# Mutating a nanobody against a DUF177 protein

The target is a DUF177 domain-containing protein from Eubacteriales.

Target sequence: MKIEVKKLNALGKYTGSFKFEYDAPADLCLVPLCKIDGKVKAEAKYEIYADDSVGVSLKIAYRITGQCSYCLKDAARDIEKVYDILFVTEDDSENYYYDGVNIDLTTAVNDSILFSQPNVVLCNDCAGIDADNK

Starting nanobody, numbered sequentially along the chain: QVQLVESGGGLVQAGGTLKLSCAASGSISSLDILAWYRQAPGKQRELVASISKSGSTKYADSVKGRFTISKDNAENTLYLRMNSLKPEDTAVYYCKAREIRGGRLSQYWGQGTQVTVSS

Predicted structure:
Amino acid sequence: MKIEVKKLNALGKYTGSFKFEYDAPADLCLVPLCKIDGKVKAEAKYEIYADDSVGVSLKIAYRITGQCSYCLKDAARDIEKVYDILFVTEDDSENYYYDGVNIDLTTAVNDSILFSQPNVVLCNDCAGIDADNK
Amino acid sequence: QVQLVESGGGLVQAGGTLKLSCAASGSISSLDILAWYRQAPGKQRELVASISKSGSTKYADSVKGRFTISKDNAENTLYLRMNSLKPEDTAVYYCKAREIRGGRLSQYWGQGTQVTVSS
Repeated sequence: MKIEVKKLNALGKYTGSFKFEYDAPADLCLVPLCKIDGKVKAEAKYEIYADDSVGVSLKIAYRITGQCSYCLKDAARDIEKVYDILFVTEDDSENYYYDGVNIDLTTAVNDSILFSQPNVVLCNDCAGIDADNK
Repeated sequence: QVQLVESGGGLVQAGGTLKLSCAASGSISSLDILAWYRQAPGKQRELVASISKSGSTKYADSVKGRFTISKDNAENTLYLRMNSLKPEDTAVYYCKAREIRGGRLSQYWGQGTQVTVSS
């Protein structure tokens, strides 16, 4: 899960994309009575800007399975989200930092999984009751 | 609502010159208009050139020595001077801007301007 920025700069390759799968730590799932089922699928589309900051469009897709929060029947939910993030070479309080050589996407992927999780997962019967509360 | 407006496209013969411009409609001081992309029919959108606030530049290999990106930071206007145009430069040209607010990166695209280079 790396973008080899210094190497890409030397090759004049300032944009690109790649896909990967990620085994998320179990404690990353905060949804009650549920877990992340299988691997997280990800795609990173990147642009190296002229100041060597790097924009990354990070698409993640994963499945949460477990028990419905209302009735305890089996429940599952598929999550797909895109996050646009920035890596910078001068550490600040707002953006991701990298050393100007390589970007490790692990923290950004973990944060994206955390930001994208619903508060609860419901079975189809219970979800139908809340369908208008999107 | 941010809108980027490109101008300066058109039809030109091979070997010719065009100058593209891009500016934001409205007043958004945090908006950084920094790159030109292009998309030819049947191809993916590709980076042409980018420029930093300090004036550092990056160019696609296919345009190096022929194209020059520049920026007027006071007017927040981005330019692309295209010399020695070739038929393979035929594409819709898009400007791109970014805004960083509260740790979020927002990206903005112009509507595009057509450049057609005849042989």

All structures and binding effects described here are computed predictions, not measurements.

## The CDR2 and CDR3 loops

The first round pairs Y59W in CDR2 with G103I in CDR3. The binder's Tyr59 grazes the target's Tyr14, and its Gly103 brushes the target's Glu94 and Asn95. The predicted consequence for complex formation is a large loss. No reliable binding arrangement emerges. Both mutations add bulk, so crowding is possible, but neither can be singled out.

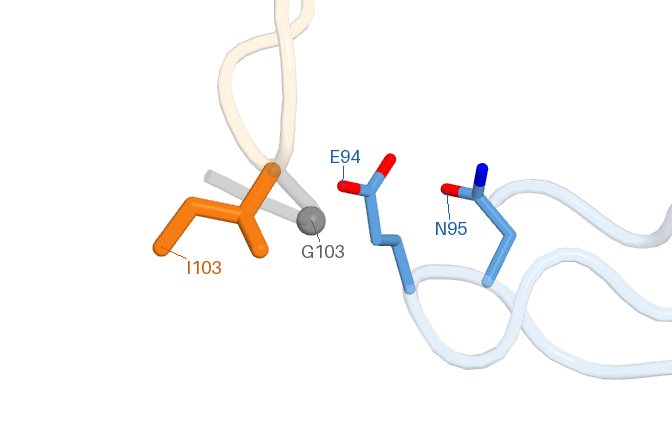
G103I beside the target's Glu94 and Asn95, with the old side chain in gray, the new one in orange and target residues in blue. Throughout, dashed lines are the polar contacts of just the one model drawn; the discussion ignores those that don't recur across predictions.

Next comes L105P, replacing a CDR3 leucine that rests against the target's Asp84. This variant is predicted to bind more tightly than the starting design and becomes the running best. Pro105 lies against the target's Leu86 and Asn95. The binder's Ser56 gains a hydrogen bond to the target's Ala50 backbone, while its Lys96 loses a salt bridge to Glu47. Leu86 is plausibly a better partner for a nonpolar ring than a charged aspartate would be.

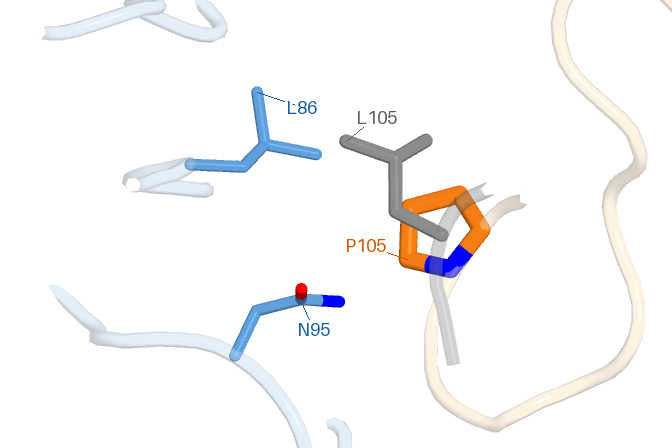
L105P with the target's Leu86 and Asn95, the old binder laid onto the new pose.

I51T and G103D follow. The binder's Ile51 only skims the target's Ala50, and Gly103 is still lightly touching Glu94 and Asn95. Carrying both, the binder forms a weaker predicted interaction than the running best. Thr51 stays marginal, and Asp103 just reaches Glu94. The two acids may repel, or threonine may support CDR2 less well than isoleucine.

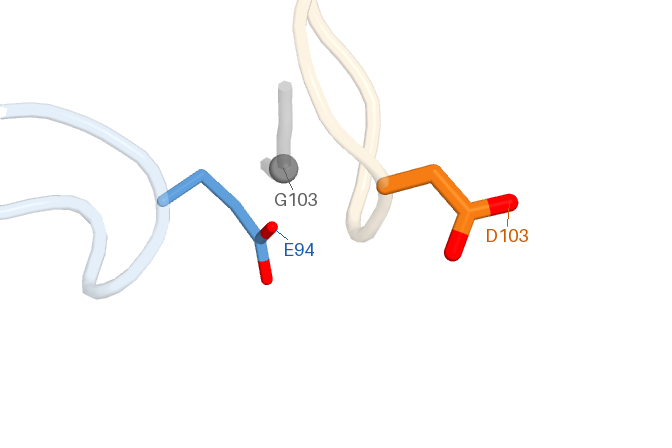
G103D next to the target's Glu94.

K58S shortens a well-connected CDR2 residue. Lys58 hydrogen bonds to the target's Asn9 and Tyr49 backbone, lies along Tyr14, Tyr49 and Ala50, and forms a salt bridge with Asp52. One would expect this variant to bind far more weakly than the running best. It finds no dependable pose, probably because serine has neither lysine's reach nor its positive charge.

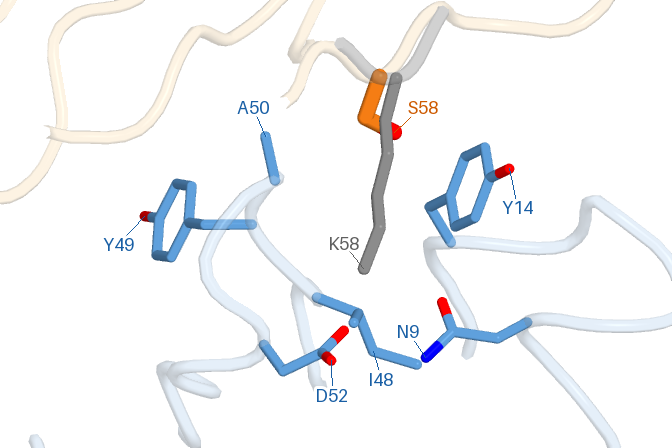
K58S laid onto the earlier pose, among the target's Asn9, Tyr14, Tyr49, Ala50 and Asp52.

## Around the target's Tyr49 and Asp51

The next round combines S50M and G102A. The binder's Ser50 sits against the target's Tyr49 and hydrogen bonds to the Ala50 backbone, while Gly102 grazes Asp92 and Glu94. For the modelled complex, the result is a large loss. Met50 still meets Tyr49 but lacks the hydrogen bond, and Ala102 only brushes Glu94. The pose shifts, breaking the bonds from the binder's Tyr37 to Tyr49 and from Ser56 to Ala50. Methionine may be too large here, though Ala102 could also contribute.

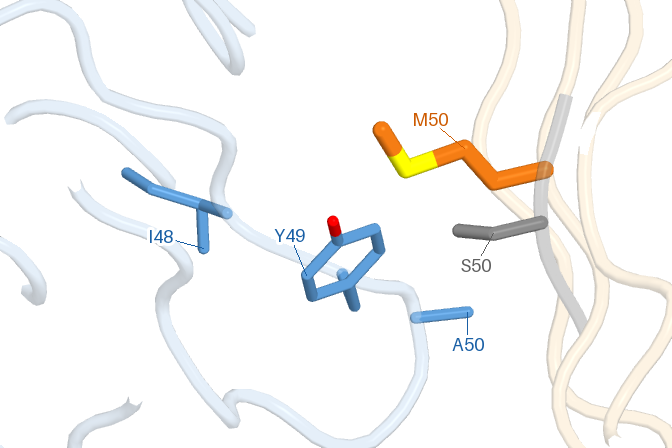
S50M beside the target's Ile48, Tyr49 and Ala50.

Q107F changes a CDR3 glutamine with no consistent target contact. The variant is predicted to bind less tightly than the running best. Phe107 hardly reaches the target's Tyr49, while the binder's Ser50 slips off that tyrosine and Ser56 loses its bond to Ala50. The new ring seems to disturb more than it adds.

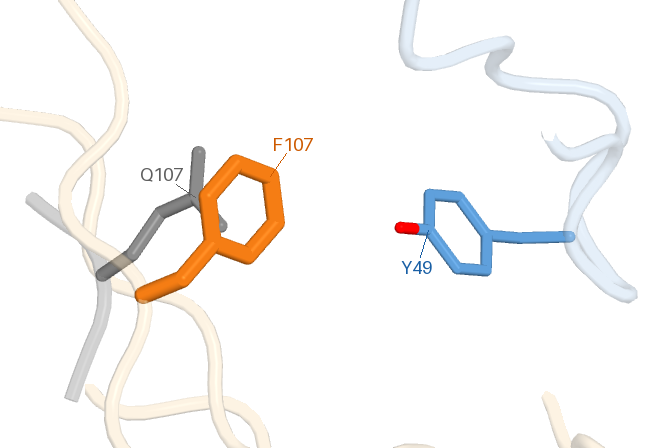
Q107F near the target's Tyr49.

I33V now arrives with P105L. Ile33, in CDR1, has no lasting hold on the target, and Pro105 rests on the target's Leu86 and Asn95. With these mutations, the computed interaction is stronger than that of the running best, and both are carried forward. Val33 nestles against the target's Tyr49 and Asp51, and Leu105 keeps the Leu86 contact. The binder's Lys64 gains a hydrogen bond to the Gly12 backbone, although Leu34 and Ser50 leave Tyr49 and Ser56 releases Ala50.

Because position 105 is leucine again, this design differs from the start only by I33V. That isolates valine as an improvement on the original isoleucine, perhaps because the smaller side chain settles more easily against the target.

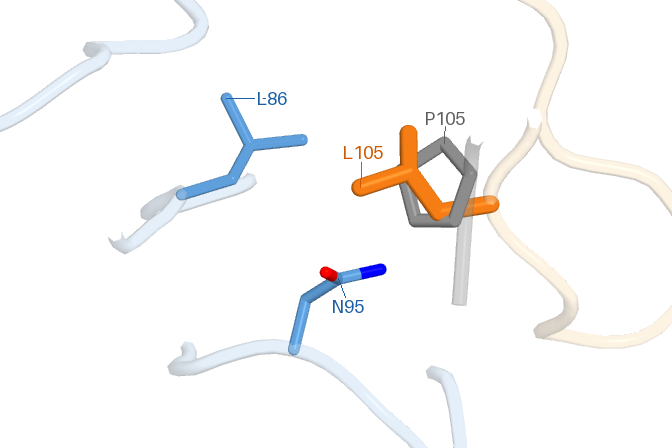
P105L with the target's Leu86 and Asn95.

Next door, D32Y replaces an aspartate that skims the target's Asp51. One would expect much weaker binding than with the running best. No convincing complex forms. Removing an acid near another acid might sound helpful, and the old contact does not explain the result. Tyrosine may not fit, or Asp32 may help shape CDR1.

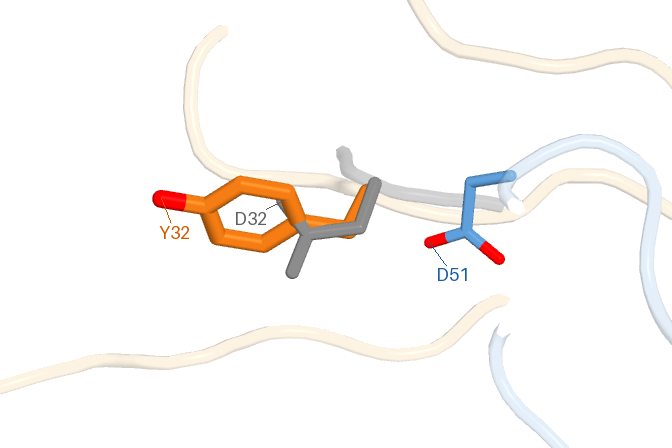
D32Y laid onto the earlier pose, near the target's Asp51.

## CDR2 and its surroundings

K58V revisits the lysine that links the target's Asn9, Tyr14, Tyr49, Ala50 and Asp52. The predicted effect on binding is a large loss, with no settled pose. Like serine, valine is short and uncharged, so nonpolar character alone seems unable to stand in for lysine.

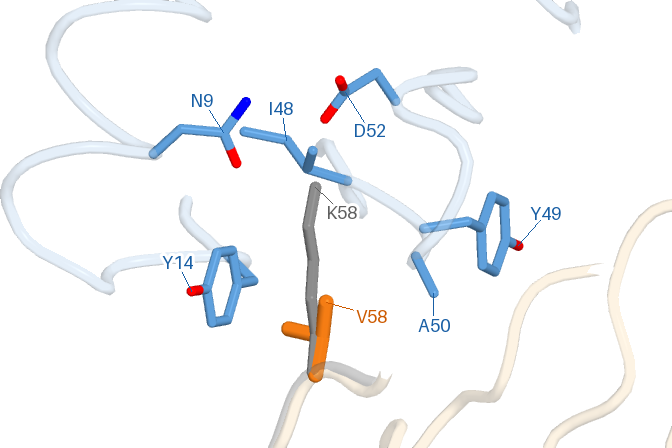
K58V laid onto the earlier pose, among the target's Asn9, Tyr14, Tyr49, Ala50 and Asp52.

S52D is tried with I100L. The binder's Ser52 fits against the target's Ala50 and Asp51, and Ile100 lightly touches Leu86, Val88, Asp92 and Asn95. This variant is predicted to bind far less tightly than the running best and has no trustworthy pose. An aspartate facing the target's Asp51 suggests charge repulsion, but the effect of Leu100 cannot be separated out.

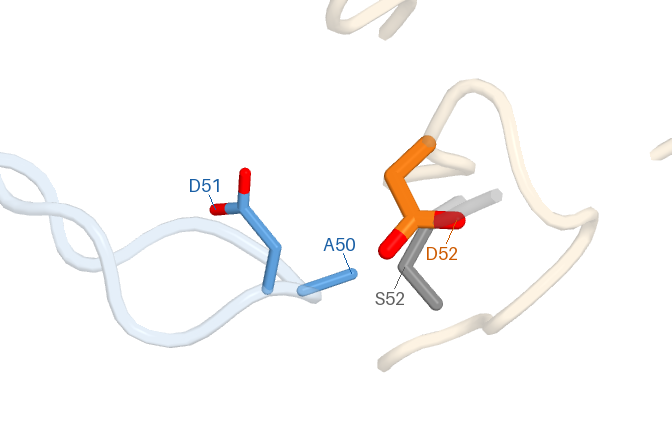
S52D beside the target's Ala50 and Asp51.

The following round joins S52T and S56R. Ser52 contacts the target's Ala50 and Asp51, while Ser56 just grazes Ala50. Carrying the pair, the binder makes a much weaker modelled interaction than the running best. Again its placement is uncertain. Arginine might seem suited to this acidic loop, but either its length or threonine's extra methyl group could crowd the site.

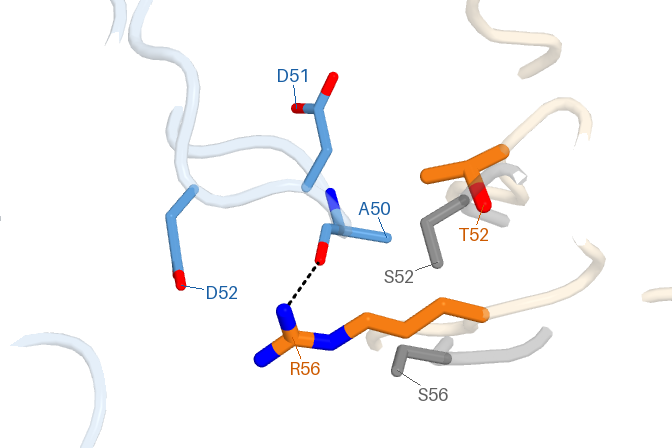
S52T and S56R near the target's Ala50, Asp51 and Asp52.

Then come L31F and Y59S. Leu31, in CDR1, makes no regular target contact, and Tyr59 brushes the target's Tyr14. One would expect this variant to bind more tightly, and it becomes the running best with both mutations. Phe31 remains off the interface, and Ser59 is as marginal as the tyrosine was. The contacts explain neither the gain nor which mutation supplies it.

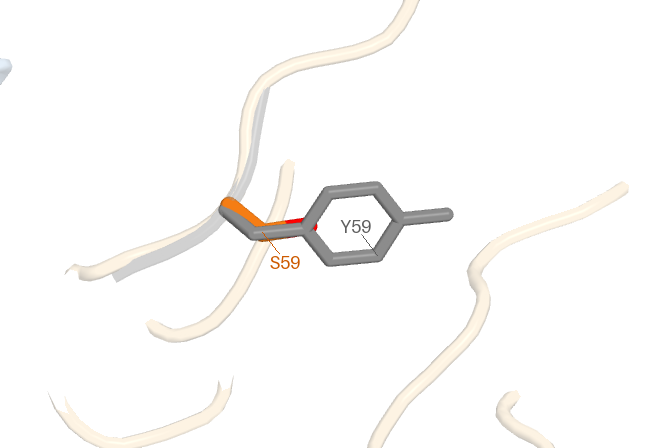
Y59S, with no target residue close enough to be drawn.

S52M and K58W enlarge two CDR2 residues. Ser52 lies on the target's Ala50 and Asp51, and Lys58 spans the patch from Asn9 and Tyr14 to Asp52. The computed consequence is a large loss, without a credible bound pose. Tryptophan cannot form the salt bridge, which fits the earlier lysine replacements, and methionine may add crowding.

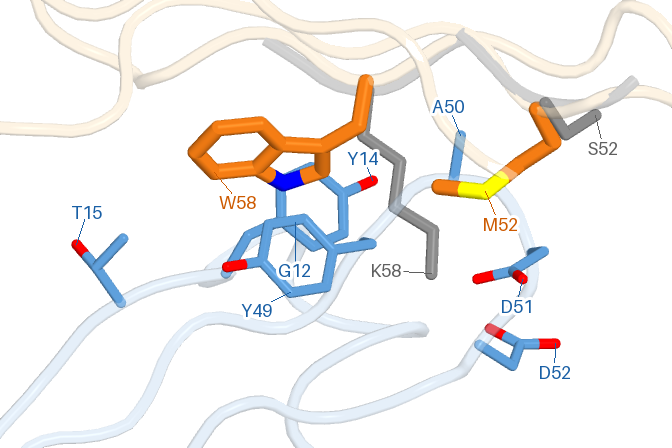
K58W and S52M laid onto the earlier pose, near the target's Tyr14, Tyr49, Ala50, Asp51 and Asp52.

## CDR1 and CDR2 at the target's Tyr49

V33Y and K58F introduce aromatic rings. Val33 rests on the target's Tyr49 and Asp51, while Lys58 runs past Tyr14 and Tyr49 to bond with Asn9 and Asp52. The variant is predicted to bind far less tightly than the running best, and no clear pose appears. Losing lysine's charged tip could be enough to explain this, so the round says little about Tyr33 alone.

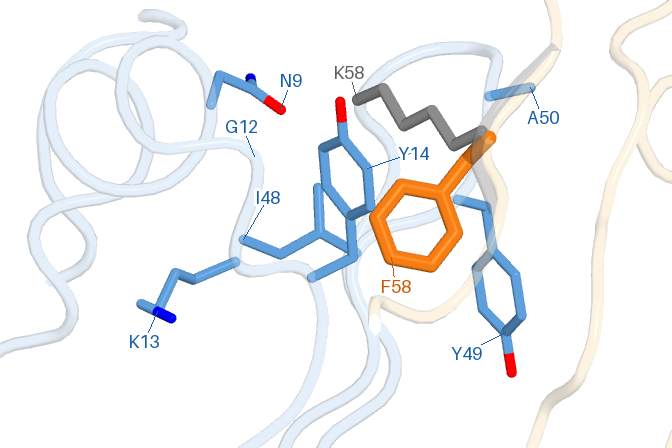
K58F laid onto the earlier pose, among the target's Asn9, Tyr14, Tyr49 and Ala50.

Another round couples S50D with S59G. The binder's Ser50 hydrogen bonds to the target's Ala50 backbone, and Ser59 skims Tyr14. With both mutations, the predicted interaction is weaker than that of the running best. Yet Asp50 keeps the hydrogen bond and adds contact with Tyr49 and Ala50, while Gly59 still grazes Tyr14. The cost may lie in burying a charge near an acidic surface, or in glycine loosening the backbone beside Lys58.

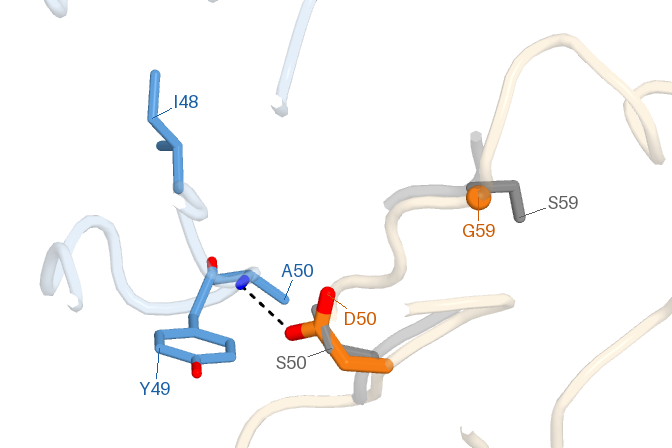
S50D and S59G, with the target's Ile48, Tyr49 and Ala50.

V33E puts an acid in place of the valine touching the target's Tyr49 and Asp51. One would expect far weaker binding than with the running best. Glu33 keeps contact with Tyr49 and hydrogen bonds to the Ala50 backbone, but it sits close to the target's Glu47. The binder's Lys96 regains its salt bridge to Glu47, while the bonds from Tyr37 to Tyr49 and from Gln44 to Lys45 disappear. Repulsion between the glutamates probably outweighs the new contacts.

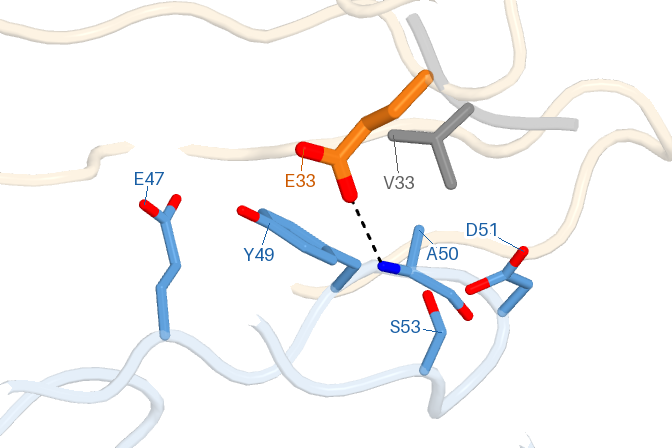
V33E among the target's Glu47, Tyr49, Ala50, Asp51 and Ser53.

## What this target wants

The best design overall carries L31F, I33V and Y59S. It is predicted to bind far better than the start, with a confidently modelled interface.

Its sequence: QVQLVESGGGLVQAGGTLKLSCAASGSISSFDVLAWYRQAPGKQRELVASISKSGSTKSADSVKGRFTISKDNAENTLYLRMNSLKPEDTAVYYCKAREIRGGRLSQYWGQGTQVTVSS

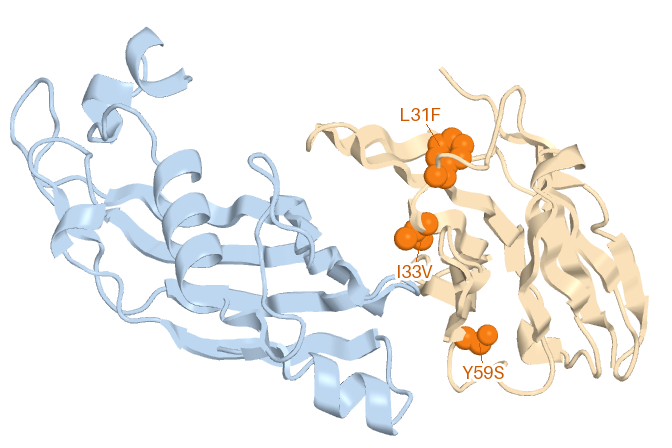
The whole final complex, with the target in pale blue, the binder in pale orange and side chains that differ from the start as orange spheres.

The predictions favor a binder built around the target's stretch from Glu47 to Asp52. The clearest requirement is a long, positively charged side chain at binder position 58, where lysine reaches Asn9, Tyr14, Tyr49 and Asp52. Position 33 favors a small nonpolar residue, valine, against Tyr49 and Asp51. Small serines look safest at binder positions 50 and 52, though their replacements were only tested alongside other mutations.

Residues that were never varied complete the modelled interface. The binder's Tyr37 hydrogen bonds to Glu47 and Tyr49, Leu47 lies against both, Lys96 bonds to Tyr49, and Arg98 forms a salt bridge with Asp51. In CDR3, nonpolar Ile100 and Leu105 cover the target's Leu86, and Gly103 bonds through its backbone to Asn95.

The predictions argue against replacing Lys58, adding acids near the target's acidic residues, especially at binder position 33, and putting aromatic rings at binder positions 32 or 107. More tentatively, they favor keeping the CDR2 serines and CDR3 glycines from growing bulkier.